Scientist: The target is a TIGR04540 family protein from Bacillales, possibly just one domain of it: MQVKMFYRTQREVGIIINQIVDAYWDEEICEKGLINQITRLYTNNKDRIYKGNEFTTVLKQQCGKRRLEVVERIINMQQTKQSIHK

The starting minibinder is: QSEFEARMERLEELKGLGSLWRALAKAFREHGDDKDKTLRALMDIVEGNEELSDEDINDIYDAFDDDEDELRAFVIRMANQ

A model of the two together, with the target as the first chain:
């Protein structure tokens, strides 16, 4: 599976998130691969993933609670690292 | 919400797409308060429309996030033009 740097719509981002998280749950990629791919996707597509402090409604519907909890933990881990540098 | 107002002004430029607005209005009418079914129908309509840019599609999604009731009112108004 290949993850692009940029996606067009919020629905496309949701589809890719599902593919990445499902691949991790199916043991097709390791945790490091999961973190790297989600981090890259988030960094390049922030406005399609979050509005303010909430996932977009399209993502909530496309991905569901379980997958987005995985995504949120990864994003929060990266933000914590950035806060330490302040 | 000045970003919301700017977004709605951009969407108003699409007022000539009457079939789009009528389809969206029908989706709101048919699914009522079922937010999940409503959004799914909206996504199918906008992603399937060949006249919308990716920016237009995301503007509709962002409007739904900002204020679903205002988007509903806007869509009904545009469908009735």

All structures and outcomes here are computed by structure prediction, with no binding measured.

Consider D54E, Y61N, D62E and F64L in the binder's fourth helix. D54 forms a salt bridge with target R8 and touches T9, Y61 lies against target Q10 and V58, D62 bonds to target Q10 and K51, and F64 rests on target T57. Worth it?

Colleague: Probably not; predicted binding falls sharply, and the candidate has no reliable placement on the target. Losing the aromatic rings may remove packing surface, but the replacements can't be judged separately. The starting design remains our template, the best so far.

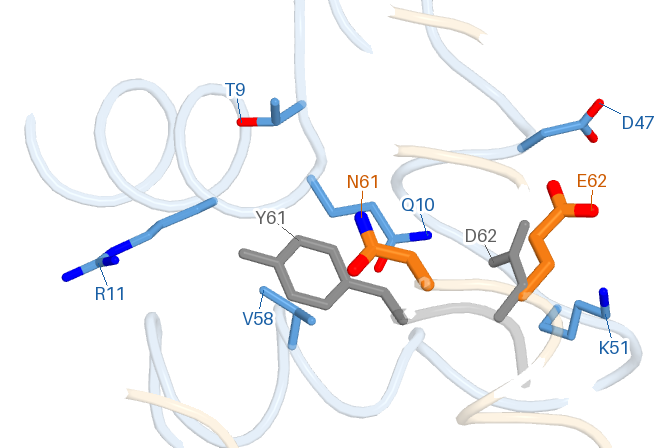
Y61N and D62E near target Q10, K51 and V58, with old side chains in gray, new ones in orange and target residues in blue. These views use one predicted model apiece and draw its polar contacts as dashes; the text counts only contacts that most of the models share.

Scientist: Should E47Q be avoided? In the binder's third helix, E47 hydrogen-bonds to target T9 and lies against R11.

Colleague: Yes, predicted binding drops steeply, with no convincing complex. Glutamine keeps the shape but loses the charge, which suggests that a carboxylate matters beside the target's hydroxyl and positive arginine.

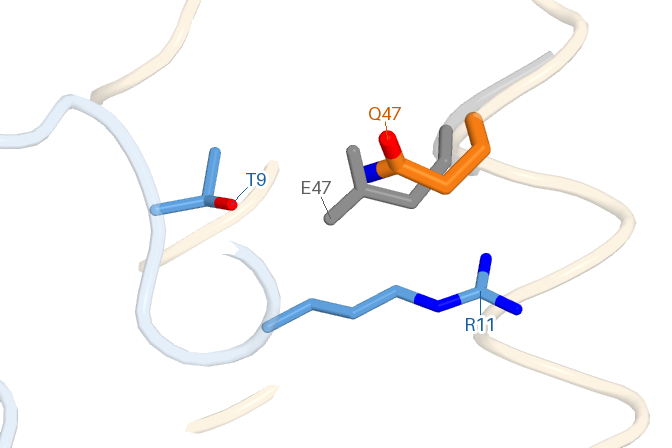
E47Q laid onto the template's pose, beside target T9 and R11.

Scientist: Predict the consequence of D54H with Y61Q. Binder D54 pairs with target R8, and Y61 covers target Q10 and V58.

Colleague: Probably much weaker engagement, with no settled binding position. The candidate gives up both a salt bridge and a broad ring, and either loss could contribute.

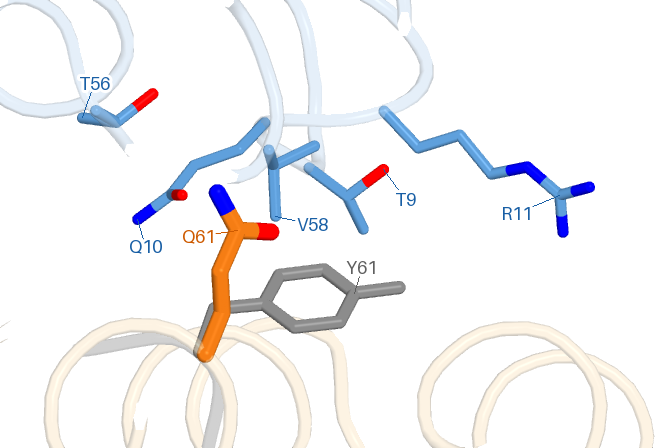
Y61Q laid onto the template's pose, near target Q10, R11 and V58.

Scientist: How do K35H and Y61H alter recognition? Binder K35, in the third helix, only grazes target T57, while Y61 sits against target Q10 and V58.

Colleague: Recognition is predicted to worsen greatly, leaving the placement uncertain. I suspect position 61, given K35's marginal contact. Histidine is aromatic, but smaller and more polar than tyrosine, so it may cover the target's valine poorly.

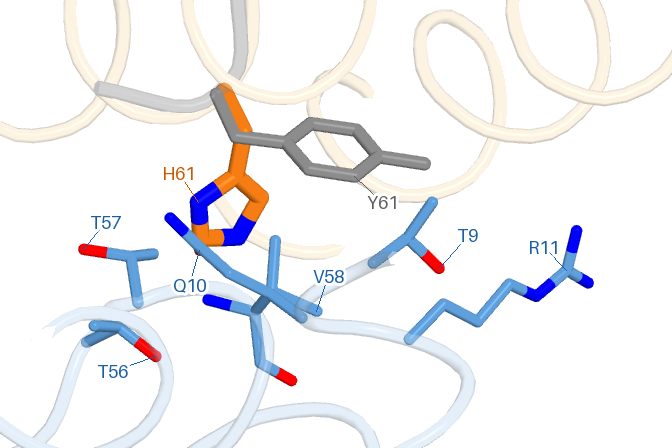
Y61H laid onto the template's pose, near target Q10, T57 and V58.

Scientist: Are R7Q, R40A, D54E and Y61A worth making? Binder R7, in the first helix, is near the like-charged target K51, and R40 brushes target Q61. D54 and Y61 contact the target at R8 and T9, and at Q10 and V58, respectively.

Colleague: Probably not; a large loss of binding is predicted, without a dependable pose. Any relief of charge repulsion may be outweighed by stripping away the tyrosine ring, though that replacement isn't isolated.

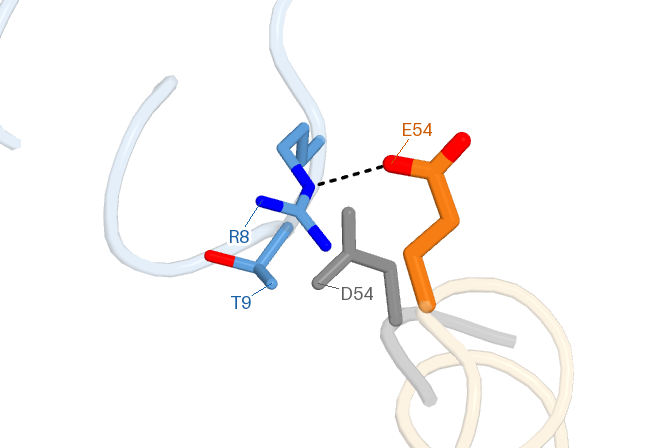
D54E beside target R8 and T9.

Scientist: Should N58M with D62N be avoided? In the fourth helix, binder N58 hydrogen-bonds to the target backbone at R8 and Q10. D62 hydrogen-bonds to target Q10 and forms a salt bridge with K51.

Colleague: Yes, expected binding plunges and no clear pose emerges. Methionine can't reproduce the amide's hydrogen bonds, and asparagine can't form a salt bridge. Either could explain it.

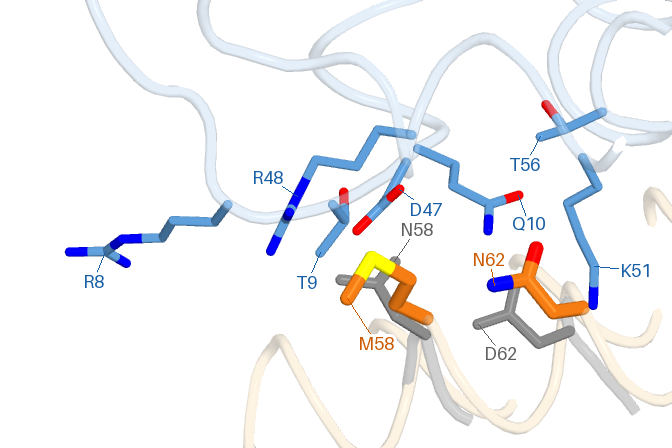
N58M and D62N laid onto the template's pose, near target R8, Q10 and K51.

Scientist: What would L39M, R40H, Y61S and D65E do to engagement? Binder L39, in the third helix, nestles against target T57, V58 and Q61, and R40 skims that glutamine. Y61 covers target Q10 and V58, while D65, in the fourth helix, hydrogen-bonds to target T57's backbone and side chain.

Colleague: Engagement is predicted to be far weaker, with no trustworthy arrangement. Serine offers little packing surface and glutamate may overreach the threonine, but the causes are entangled.

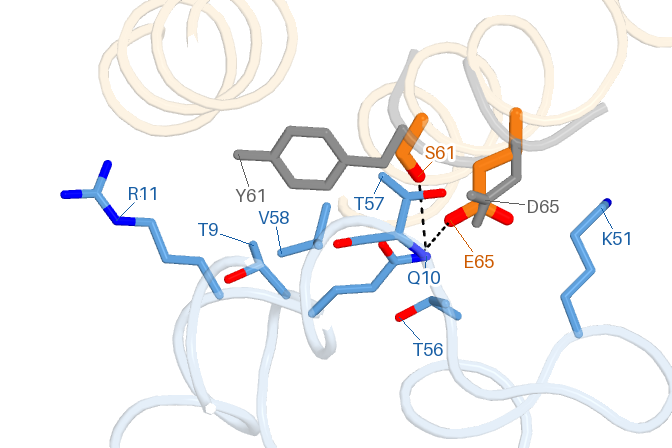
D65E and Y61S near target Q10, K51, T57 and V58.

Scientist: How does recognition change with E47L, N58L, F64R and D65Q? Binder E47 bonds to target T9, N58 to the nearby target backbone, and D65 to target T57, which F64 also touches.

Colleague: It worsens drastically in the prediction, and the binder finds no definite position. Leucines can't supply those hydrogen bonds, and losing acids while adding arginine probably suits this positive patch badly.

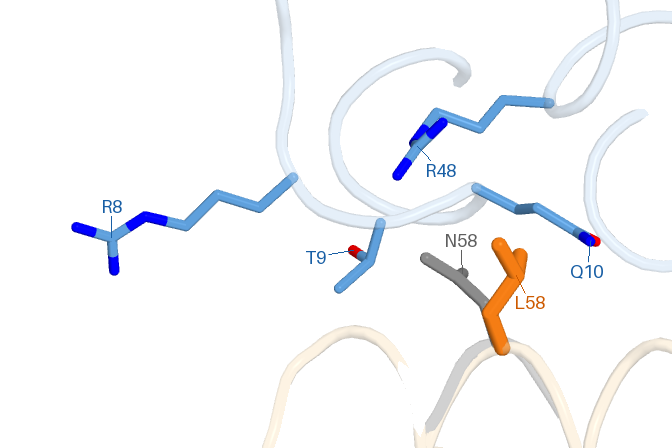
N58L laid onto the template's pose, near target R8, T9 and Q10.

Scientist: I'm thinking about D65L alone. The binder's aspartate lies against target K51 and hydrogen-bonds to T57. Worth it?

Colleague: Probably not; binding is predicted to fall a long way, with no credible docking. Leucine is similar in size but can't accept hydrogen bonds, so this points to the aspartate's polar chemistry as an anchor.

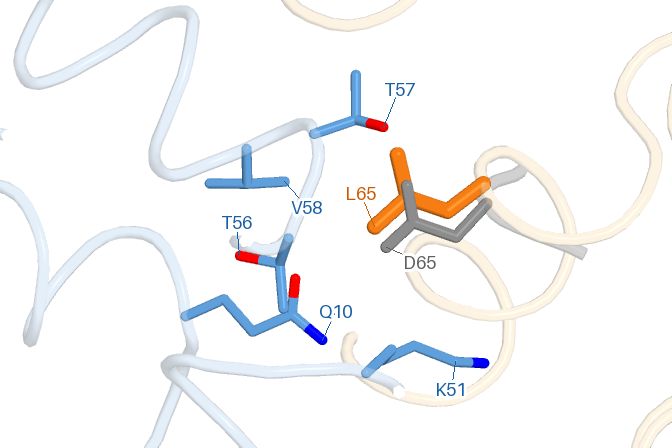
D65L laid onto the template's pose, near target K51, T56 and T57.

Scientist: Should I avoid pairing L39F with D65L? Binder L39 touches target T57, V58 and Q61, and D65 bonds to that same threonine.

Colleague: Yes, predicted binding again drops heavily and the pose is unresolved. D65L does that by itself, so we learn only that the larger ring at 39 doesn't rescue it.

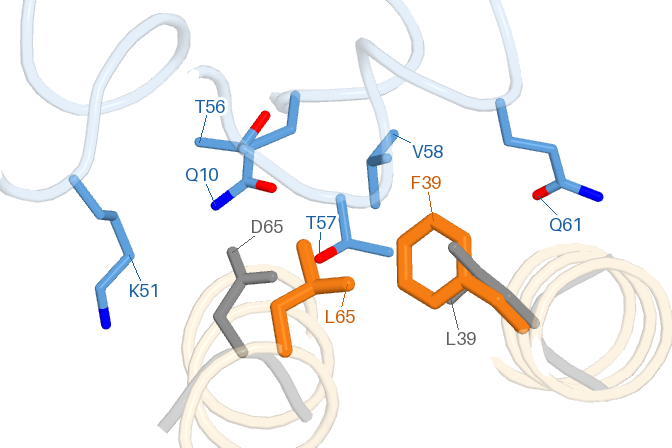
D65L and L39F laid onto the template's pose, near target K51, T57, V58 and Q61.

Scientist: Predict the consequence of R40D. This third-helix arginine makes only glancing contact with target Q61.

Colleague: Probably stronger engagement. Binder D40 now hydrogen-bonds to target Q61. A short carboxylate seems well placed to accept a bond from that amide, and the charge reversal may also suit a site rich in arginine and lysine. This candidate becomes the template.

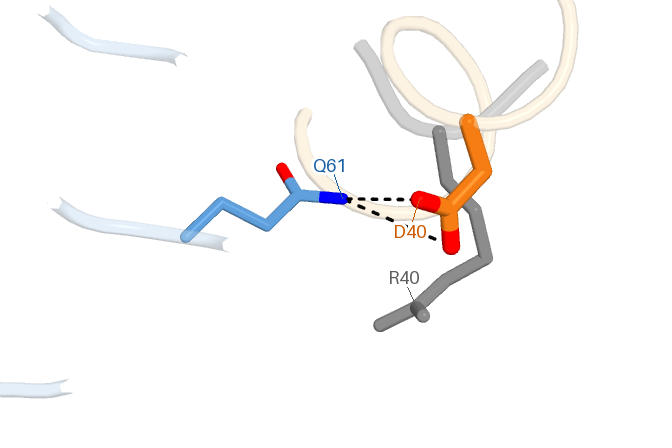
R40D beside target Q61.

Scientist: How do D54P and F64I alter recognition? In this template, binder D54 touches target R8 and forms a salt bridge with it, and F64 leans on target T57.

Colleague: Recognition is predicted to improve greatly. P54 still lies against target R8, without the salt bridge, and I64 keeps the T57 contact. Binder D62 gains a salt bridge to target K51 in place of a backbone hydrogen bond, while D65 loses its packing against target T57.

Proline may steady the start of the fourth helix, and isoleucine may fit the threonine more neatly, but neither can take sole credit. The R8 salt bridge is evidently dispensable in this combination. Both replacements join the template.

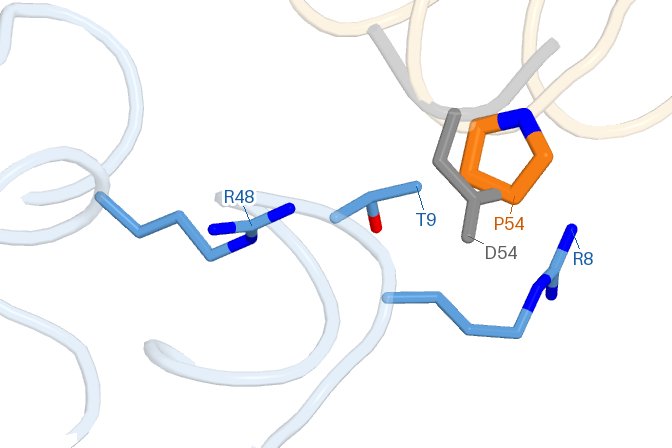
D54P near target R8, T9 and R48.

Scientist: Are N49D and F74L worthwhile? Binder N49 is in a loop and F74 in the fifth helix, neither in steady contact with the target.

Colleague: Not for binding; little change is expected. The new residues also stay off the interface, which probably explains it. We keep the template.

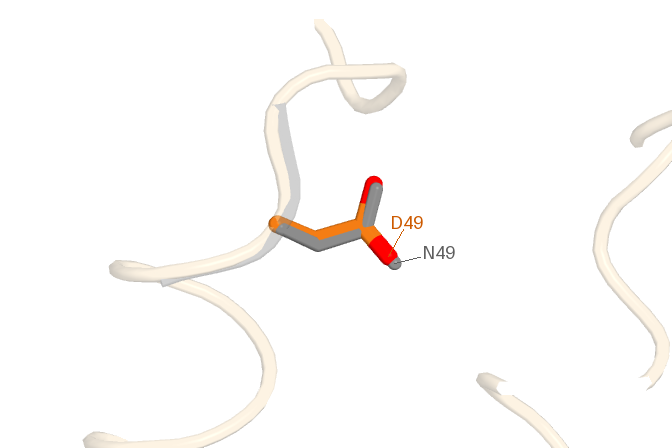
N49D, with no target residue close enough to draw.

Scientist: Should R72K be avoided? It's in the binder's fifth helix, with no lasting target contact.

Colleague: Not necessarily; it's predicted to be about neutral. The lysine preserves the charge and stays clear of the target. Binder D62 regains its backbone hydrogen bond to target K51, without evident benefit, so the template stands.

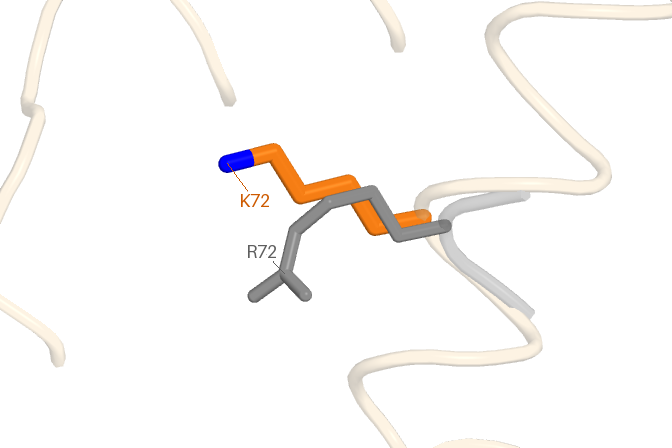
R72K, with no target residue within drawing range.

Scientist: Predict the effect of K26R, K35R, E50P and E68I. These binder positions lie in the second helix, third helix, a loop and the fifth helix, respectively. None consistently touches the target in this template.

Colleague: Engagement is probably stronger. Of the new residues, only R35 reaches the target, just brushing T57. Binder D40 and M43 now press against target Q61, and D65 against T57, while binder D36 loses packing with target Q61 and L39 with V58. These shifts don't clearly explain the gain; the effect may be indirect, through the binder's fold. The whole set carries forward.

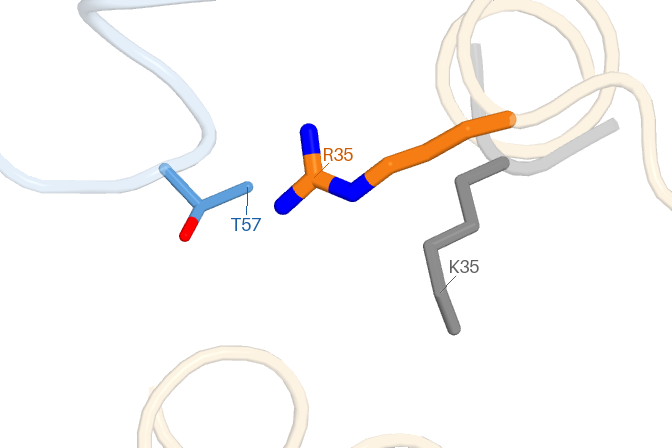
K35R near target T57.

Scientist: How do R35T, M43Q, I57Q and I64Q affect recognition? Binder R35 grazes target T57, and M43, in the third helix, fits against target R11, V58 and Q61. In the fourth helix, binder I57 rests on target T9 and I64 on target T57.

Colleague: Predicted recognition becomes much worse, with no well-defined complex. Polar glutamines probably substitute poorly for hydrophobic packing, and could unsettle the binder's core too. No single replacement can be blamed, and the template stays.

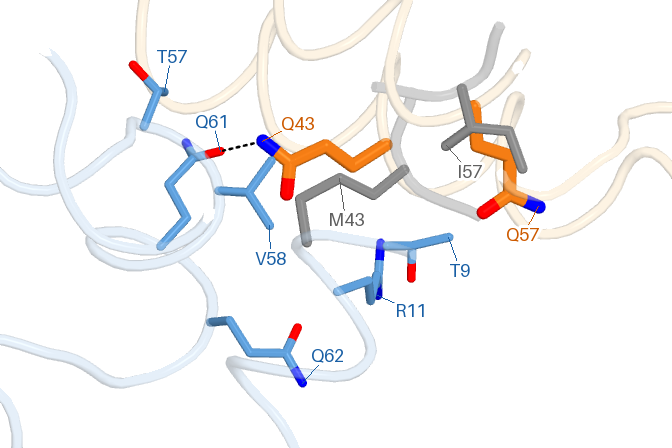
M43Q and I57Q near target T9, R11, V58 and Q61.

Scientist: Is I76E worth a try? This fifth-helix binder residue has no regular contact with the target.

Colleague: Not for binding; essentially no change is expected. The glutamate finds no target partner either, suggesting that extra negative charge needs the right placement to help. It isn't adopted.

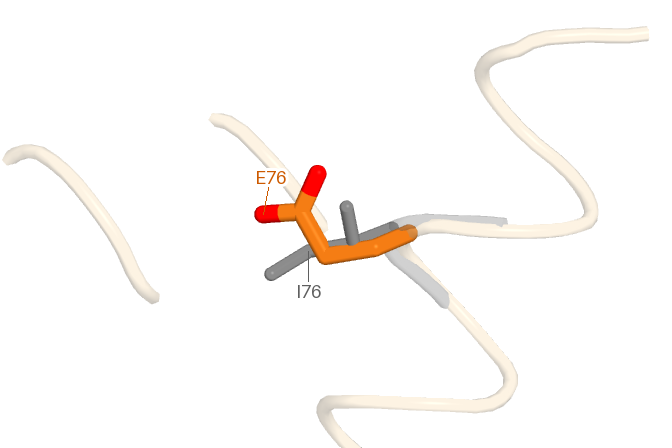
I76E, with no target residue near enough to show.

Scientist: Should I avoid T38L? It's in the binder's third helix but makes no sustained target contact.

Colleague: Not necessarily; the prediction is roughly neutral. Leucine doesn't engage the target either, and binder D40 loses its packing against target Q61 at little apparent cost. The template is unchanged.

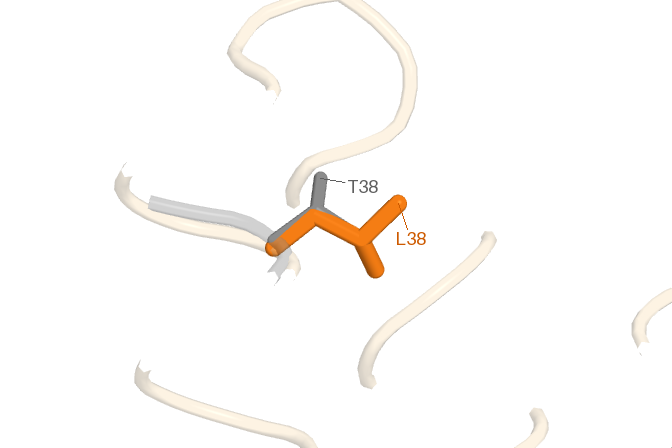
T38L, with no target residue close enough to appear.

Scientist: Which design comes out best overall?

Colleague: The template carrying K26R, K35R, R40D, E50P, D54P, F64I and E68I. It is predicted to bind far better than the start, with a confidently modelled interface. Its sequence is: QSEFEARMERLEELKGLGSLWRALARAFREHGDDRDKTLDALMDIVEGNPELSPEDINDIYDAIDDDIDELRAFVIRMANQ

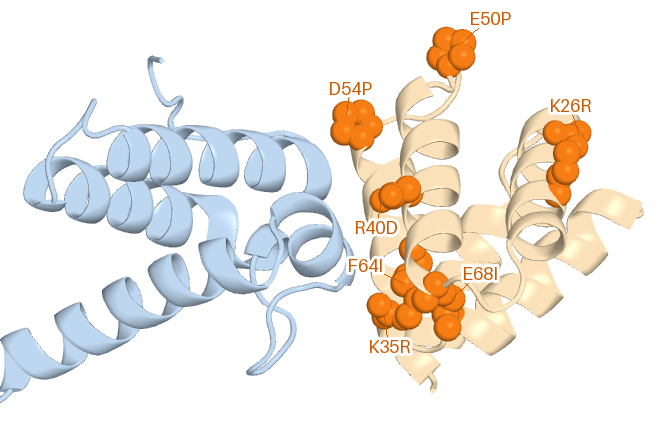
The final complex, with the target pale blue, the binder pale orange and side chains that differ from the start as orange spheres.

Scientist: What does this target want from a binder?

Colleague: The predictions favor precisely placed acids along the binder's third and fourth helices. Single replacements give the clearest evidence: E47 against target T9 and R11, D65 bonding to target T57, and D40 bonding to target Q61. The modelled interface also uses binder D44 and D62 for salt bridges to target R11 and K51, N58's amide to hold the target backbone at R8 and Q10, and D36 for a backbone hydrogen bond with target Q61.

Between these, they favor hydrophobic packing: binder L39 and M43 around target T57, V58 and Q61, I57 on target T9, and Y61's broad ring over target Q10, R11 and V58. Every candidate lacking that tyrosine fares badly, though each has other replacements too. P54 against target R8 and I64 against target T57 are favored as a pair.

The predictions argue against neutralizing binder E47 or D65 and, less conclusively, against shrinking Y61, removing N58's amide or making the packing residues polar. Replacements away from the interface mostly leave predicted binding about where it is.